The target was shikimate kinase from Microbacteriaceae, an enzyme that phosphorylates shikimate on the route to the aromatic amino acids. The site spanned several helices and glycine-containing loops, and it mixed nonpolar side chains with charged ones, many of them arginines.

Target sequence: MTSPADGVGAVVLVGPMGAGKTSIGRRVARALALPFTDTDAEIVRAHGPIADIFVRDGEERFRALERDAVRTAVERPGVVALGGGAVLAPETRALLRAHRVVLLDVDETAIAHRIRGQKRPLLNGGTDPVAEWKRIRDARAPLYAEVADAVFDTSRGPTQGAVDRIVAWVRGEGPADHEPSARTARTEEDT

Starting design, a 63-residue minibinder with two helices: MEFTESTYDFFFEQIFDLIEKIIELMDSPDEEERREMLPEALAELDSLSDVFFKFMRQYRKKR

Predicted starting complex, target first:
């Protein structure tokens, strides 16, 4: 149950593709007895397949729907999983500052193992899929660090382990796995 | 429609997330859910891959 003393309505999960935002988020919501929202799923429910929206109406239309879906989802107590690119919008990052934001992180070794047998659909460009995953994750890493209050590593171990640690943190009963970008977040010299 | 780096990243991410969902469904102990949802997910993957493939030439020429 979200503490009234925190002044927040939602627990928001962000992170790169493959980090487990939806599967972990659903289990965290269940353990906390809160609703679960996947903002990409909400866009699909309301507007149809995201690829069709993108092709028909363009990227900016999709990004506008994405911003609205996040705004609506965080208005109530719940666990909210964001698409990996949602943090690209400055308006979304500003909104997230009022909520508890959990970054789910995953390393490239774990990603390489996950897609070892499933590389074929991702090889359309002739580029190493792990390298492309890393490029996209690294470009977004400063944005994830900007919004996150806590970081949890999902690279190893069973999914339930990460769920239990996140639930404990939300309840004030356990630590995060890492400080949010501890090395870059220590830019107190920036004034 | 122009196939930019942002568009490439978008479709790459969608395909990646769908692969993750398919793997999750294949490992699910709920056989009825798997039977209902897996064919639909596989068809969606095929469709997304076709769109990605068709636009990939424009992106590759810019890289």
């Amino acid at each position: 149950m979200t503490s009234p003393a925190d002044g927040v309505g939602a627990v928001v999960l962000v992170g790169p593709m493959g980090a487990g935002k939806t599967s972990i988020g659903r289990r965290v919501a269940r353990a906390l007895a809160l609703p679960f929202t996947d903002t990409d799923a909400e866009i699909v429910r309301a507007h149809g397949p995201i690829a069709d929206i993108f092709v028909r109406d363009g990227e900016e239309r999709f990004r506008a729907l994405e911003r609205d879906a996040v705004r609506t989802a965080v208005e109530r107590p719940g666990v909210v999983a964001l698409g990996g690119g949602a943090v690209l919008a400055p308006e979304t990052r500003a909104l997230l500052r009022a909520h508890r934001v959990v970054l789910l992180d995953v390393d490239e070794t774990a990603i390489a193992h996950r897609i070892r047998g499933q590389k074929r659909p991702l090889l359309n460009g002739g580029t190493d899929p792990v390298a492309e995953w890393k490029r996209i994750r690294d470009a977004r890493a400063p944005l994830y660090a900007e919004v996150a209050d806590a970081v949890f590593d999902t690279s190893r171990g069973p999914t339930q382990g990460a769920v239990d640690r996140i639930v404990a943190w939300v309840r004030g009963e356990g630590p995060a796995d890492h400080e949010p970008s501890a090395r870059t977040a220590r830019t107190e010299e920036d004034t | 429609m122009e196939f930019t780096e942002s568009t490439y990243d978008f479709f790459f991410e969608q395909i990646f997330d769908l692969i993750e969902k398919i793997i999750e469904l294949m490992d699910s102990p709920d056989e009825e859910e798997r039977r209902e949802m897996l064919p639909e997910a596989l068809a969606e993957l095929d469709s997304l891959s076709d769109v990605f493939f068709k636009f990939m030439r424009q992106y590759r020429k810019k890289r």

All structures and binding effects described here were inferred by computation, not observed in experiments. Each step was made on the incumbent, the best design up to that point, and compared with it.

### Step 1: Position 23

Ile23, on the binder's first helix, only grazed target Arg114. Substituting Ile23 to Met left the modelled interaction essentially unchanged. Methionine made the same marginal contact, and the starting design remained the incumbent.

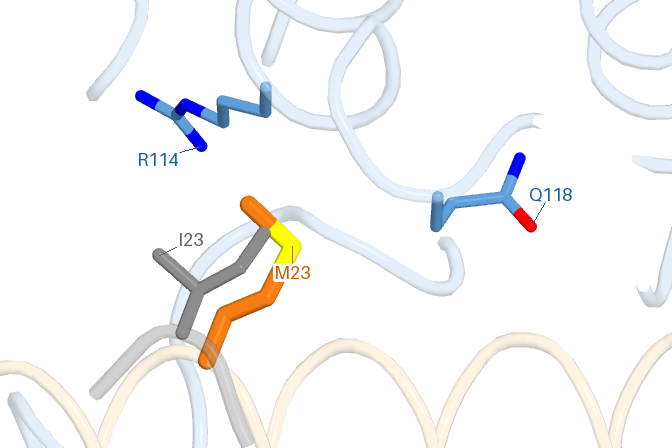
Ile23 to Met beside target Arg114 and Gln118, with the old side chain gray, the new one orange and target residues blue. Each close-up shows one of several predicted models, with close polar atoms joined by dashes; a bond that most other predictions lack is treated as absent in the text.

### Step 2: Position 19

Ile19 to Gln replaced a first-helix side chain that lay against target Gln118 and Leu122. The variant was predicted to bind about equally well and was not kept. Glutamine met target Arg120 instead, and contacts gained elsewhere, including a salt bridge to target Arg30, brought no net benefit.

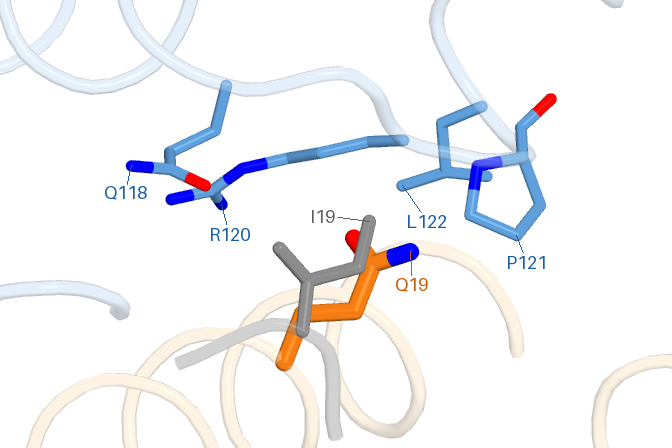
Ile19 to Gln near target Gln118, Arg120 and Leu122.

### Step 3: Position 52

On the second helix, Phe52 to Tyr added a hydroxyl to a ring resting on target Asn124. Predicted binding hardly moved, and the incumbent stayed. Tyrosine only brushed target Pro121, Leu122 and Gly125, apparently finding no partner for its hydroxyl.

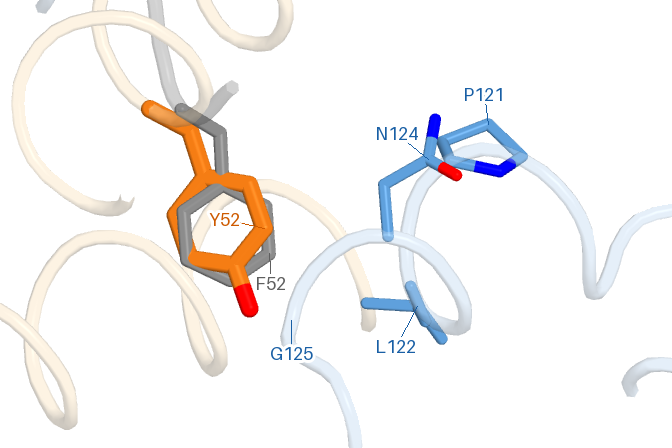
Phe52 to Tyr with target Pro121, Leu122, Asn124 and Gly125.

### Step 4: Position 13

Glu13 to Ser shortened a first-helix residue that contacted target Met17, hydrogen-bonded to the Gly84 backbone and formed a salt bridge with Arg140. The modelled interaction stayed level, so glutamate was retained. Serine hydrogen-bonded to target Arg140, which may have partly offset the losses.

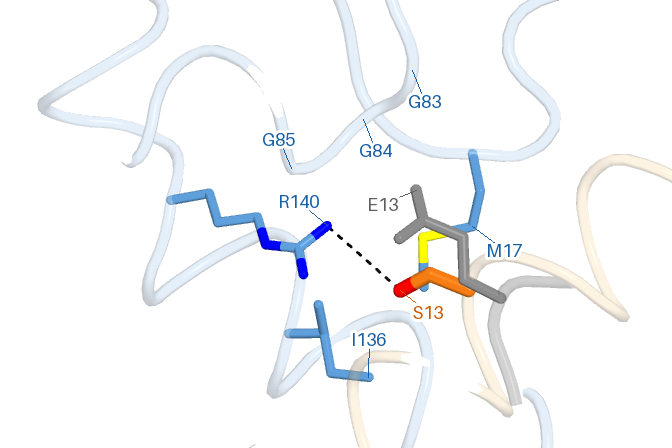
Glu13 to Ser among target Met17, Gly84 and Arg140.

### Step 5: Position 19

Ile19 to His put a polar ring in place of the side chain touching target Gln118 and Leu122. Binding was predicted to be much the same, leaving the incumbent in place. Like glutamine, histidine leaned on target Arg120, seemingly an even exchange.

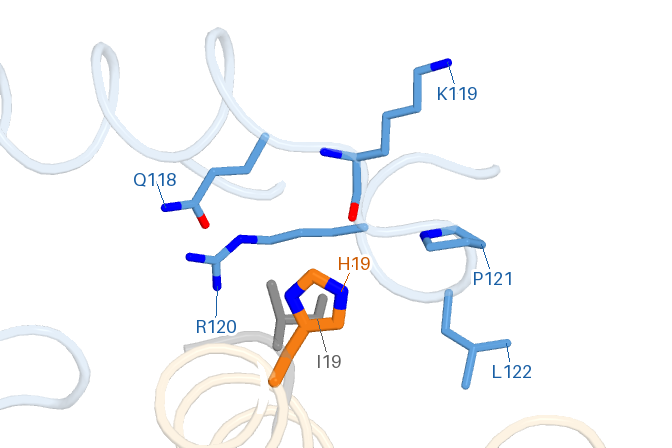
Ile19 to His near target Gln118, Arg120 and Leu122.

### Step 6: Positions 9, 16 and 63

This step combined Asp9 to Asn, Phe16 to Leu and Arg63 to Gln. Binder Asp9 paired with target Arg135 and touched Ile136, while binder Phe16 nestled among target Met17, Gly18, Ile111, Ile115, Leu122 and Trp133. The binder's terminal Arg63 had no lasting partner.

The set made no appreciable difference to predicted binding and was dropped. Asn9 hydrogen-bonded to target Arg135, Leu16 still reached target Met17, Ile115 and Trp133, and Gln63 stayed free, so perhaps enough of the original chemistry survived.

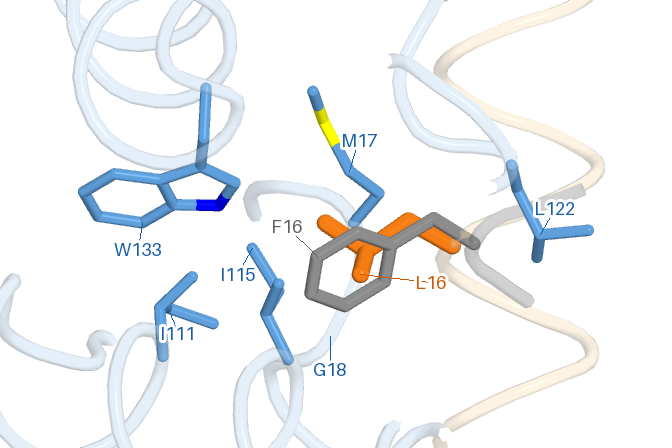
Phe16 to Leu among target Met17, Ile111, Ile115, Leu122 and Trp133.

### Step 7: Position 19

Ile19 to Tyr enlarged the residue adjoining target Gln118 and Leu122. The modelled interaction was about as strong as before, and isoleucine stayed. Tyrosine retained only target Gln118, suggesting that this position's contact with Leu122 was dispensable.

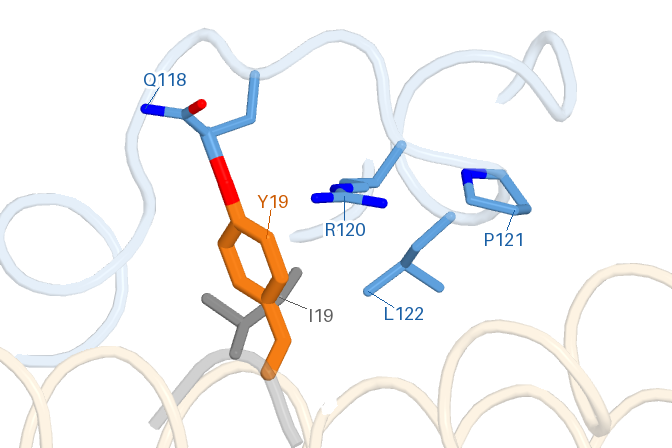
Ile19 to Tyr near target Gln118, Arg120 and Leu122.

### Step 8: Position 24

Late in the first helix, Glu24 to Phe replaced an acid that scarcely reached target Ser23. The modelled interaction got stronger, and the variant became the incumbent. The ring settled against target Ser23, Arg27 and Thr159, probably burying surface that glutamate had left open. Binder Glu33 also gained contact with target Arg26 and a salt bridge to Arg27, while binder Arg60 hydrogen-bonded to the target's Gly125 backbone.

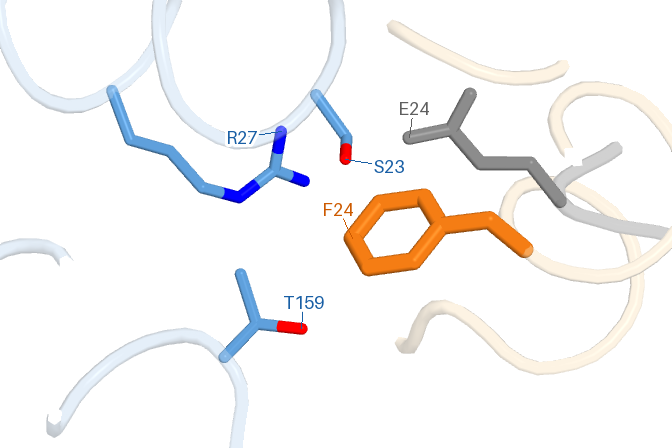
Glu24 to Phe with target Ser23, Arg27 and Thr159.

### Step 9: Position 21

Lys21 to Gln neutralized a first-helix residue lying against target Thr22. This design was predicted to bind better and was carried forward. Glutamine only skimmed that threonine, so the contacts did not explain the gain. Removing a positive charge near an arginine-rich target helix may have helped.

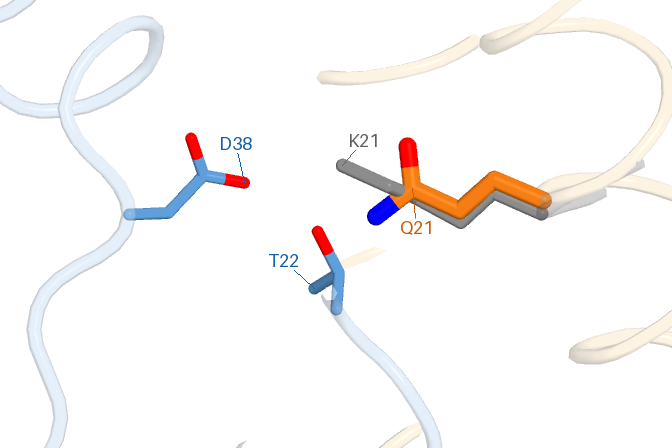
Lys21 to Gln beside target Thr22 and Asp38.

### Step 10: Position 17

In the incumbent, Asp17 of the first helix touched target Met17 and hydrogen-bonded to the Gly18 backbone. With Asp17 to Tyr, the modelled interaction got far weaker, and the substitution was rejected. Tyrosine hydrogen-bonded to target Thr22 and Asp38 instead, but its long ring probably suited the space beside the loop poorly.

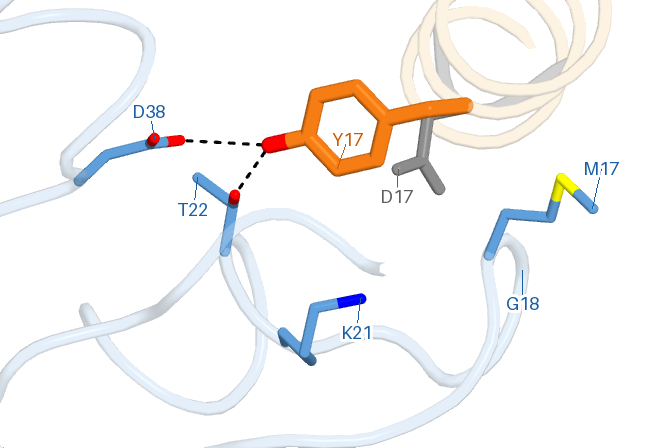
Asp17 to Tyr among target Met17, Gly18, Thr22 and Asp38.

### Step 11: Positions 1, 17 and 55

Met1 to Phe, Asp17 to Gly and Phe55 to Leu came together. Binder Met1 and, faintly, Phe55 touched target Val55, while binder Asp17 engaged target Met17 and Gly18. The combination was predicted to bind worse and was discarded. Phe1 and Leu55 held no stable contacts, and Gly17 lost the hydrogen bond. Glycine may also have loosened the helix, although no single cause was isolated.

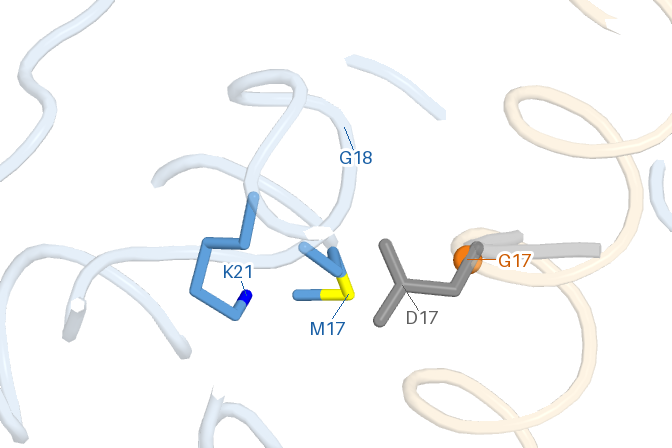
Asp17 to Gly beside target Met17, Gly18 and Lys21.

### Step 12: Position 24

Phe24 to Leu removed the ring spanning target Ser23, Arg27 and Thr159. The modelled interaction weakened, so phenylalanine stayed. Leucine reached only the serine, and binder Glu33 lost its salt bridge to target Arg27. The ring's breadth, beyond hydrophobicity alone, appeared to matter.

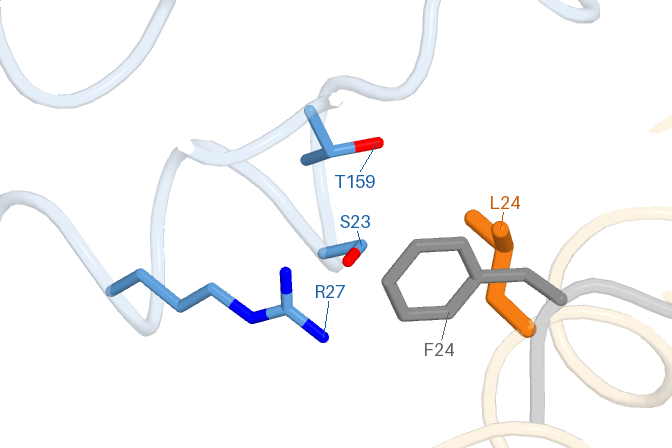
Phe24 to Leu with target Ser23, Arg27 and Thr159.

### Step 13: Positions 5, 10 and 36

The substitutions were Glu5 to Leu, Phe10 to Tyr and Glu36 to Thr. The glutamates, one on each helix, formed salt bridges with target Arg135 and Arg26 respectively, and binder Phe10 sat among target Ile50, Phe54 and Phe62. Predicted binding was worse, and the incumbent stood. Those bridges disappeared, Tyr10 lost target Ile50, and binder Glu33 no longer paired with target Arg27. Lost charge pairing and a more polar ring were both plausible causes.

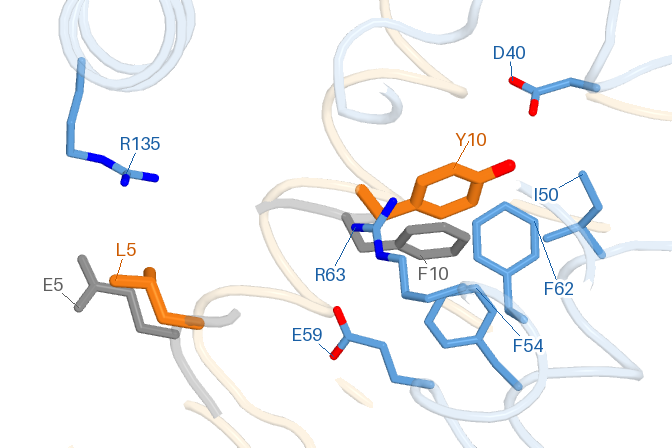
Phe10 to Tyr and Glu5 to Leu with target Ile50, Phe54, Phe62 and Arg135.

### Step 14: Positions 6, 14 and 17

Ser6 to Asn, Gln14 to His and Asp17 to His all fell on the first helix. Ser6 hydrogen-bonded to target Glu59, Gln14 grazed target Asp40 and Ile50, and Asp17 engaged target Met17 and Gly18. The modelled interaction held steady, and none was adopted. Asn6 and His17 made only light contacts, but His14 met target Phe62, and binder Phe10 and Phe12 gained partners. Gains may therefore have masked losses.

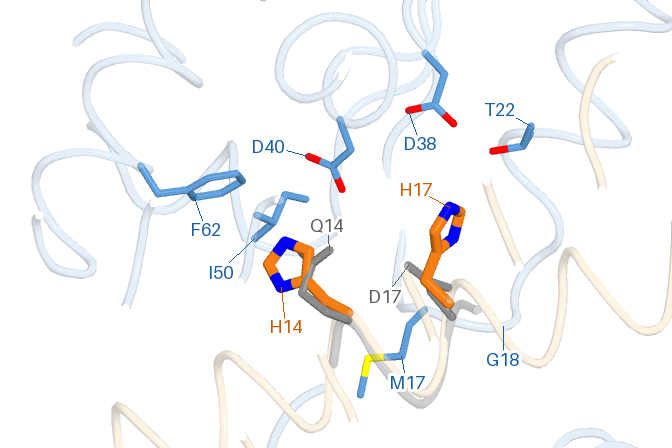
Asp17 to His and Gln14 to His near target Met17, Thr22, Asp40 and Phe62.

### Step 15: Position 20

Glu20 to Ser trimmed a first-helix residue bordering target Gly18 and Arg114. The variant was predicted to bind comparably and was set aside. Serine kept only a faint touch on the glycine, while new contacts from binder Phe16 and Ile19 to target Leu123 possibly compensated.

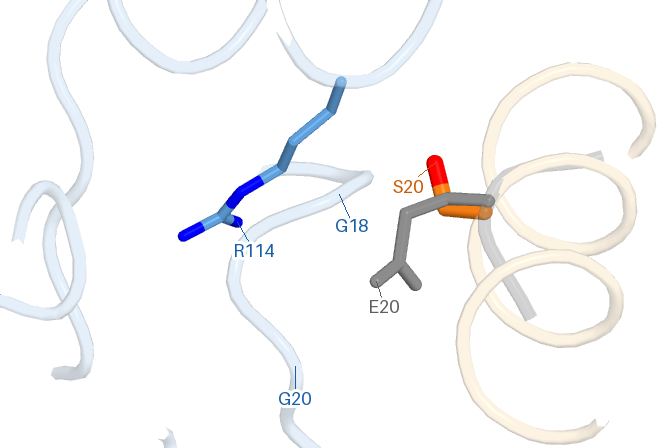
Glu20 to Ser beside target Gly18, Gly20 and Arg114.

### Step 16: Position 15

Ile15 to Phe enlarged a first-helix side chain resting against target Leu122. This variant was predicted to bind far worse and was not kept. Although the ring contacted target Leu122 and Leu123, binder Phe12, Glu44 and Leu48 lost interactions with target Leu122, Ile50 and Ala51 respectively. The added bulk probably disturbed the seating of both helices.

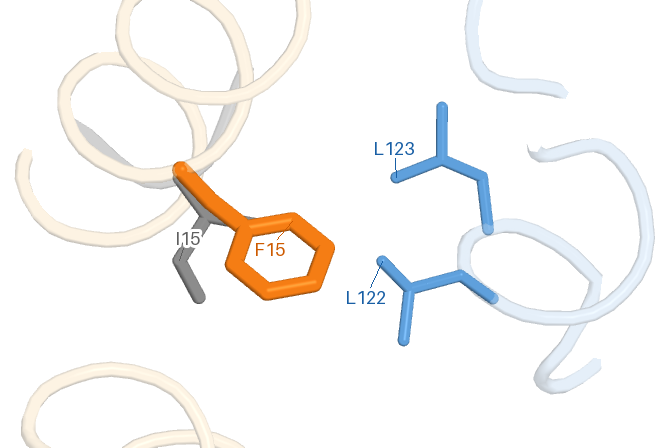
Ile15 to Phe beside target Leu122 and Leu123.

### Step 17: Positions 7, 13 and 19

Thr7 to Asn, Glu13 to Asp and Ile19 to Gln were combined on the first helix. Thr7 touched target Phe54, Glu13 engaged target Met17, Gly84 and Arg140, and Ile19 lay along target Gln118, Pro121 and Leu122. The modelled interaction got stronger, and all three were adopted.

Asn7 kept target Phe54 and added hydrogen bonding to Glu59. Asp13 preserved the contact with target Met17 and the salt bridge to Arg140, while Gln19 met target Gln118 and Arg120. The new hydrogen bonding was a plausible contributor, but its effect was not isolated. Gln19 alone had been neutral in an earlier background.

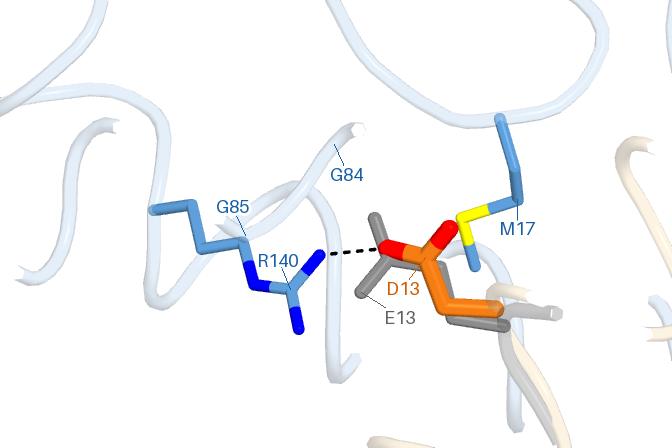
Glu13 to Asp among target Met17, Gly84 and Arg140.

### The resulting design

The best design overall carried Thr7 to Asn, Glu13 to Asp, Ile19 to Gln, Lys21 to Gln and Glu24 to Phe. It was predicted to bind far better than the start, with a confidently modelled interface.

Final sequence: MEFTESNYDFFFDQIFDLQEQIIFLMDSPDEEERREMLPEALAELDSLSDVFFKFMRQYRKKR

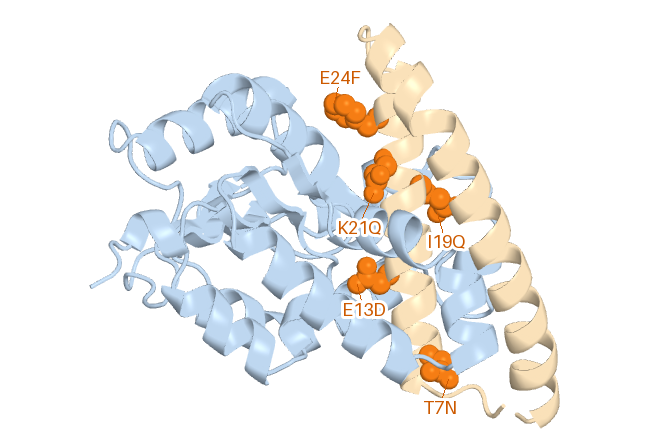
The final complex, with the target pale blue, the binder pale orange and side chains that differ from the start as orange spheres.

The predictions favored a binder whose first helix carried most of the interface through aromatic side chains. Binder Phe10 and Phe11 covered target Phe54, and binder Phe12 and Phe16 occupied the nonpolar surface around target Met17 and Trp133. At binder position 24, phenylalanine was preferred to glutamate or leucine, and at 21, glutamine to lysine. Around this core, binder Asn7 hydrogen-bonded to target Glu59, and acids at binder positions 5, 9, 13, 30, 33 and 36 paired with target arginines, though not every pairing appeared essential.

Binder positions 13, 19, 20, 23 and 52 tolerated the alternatives tried. The predictions argued most strongly for keeping a compact aspartate over tyrosine at 17, and isoleucine over phenylalanine at 15. What they disfavored was added bulk that made new contacts at the expense of established ones.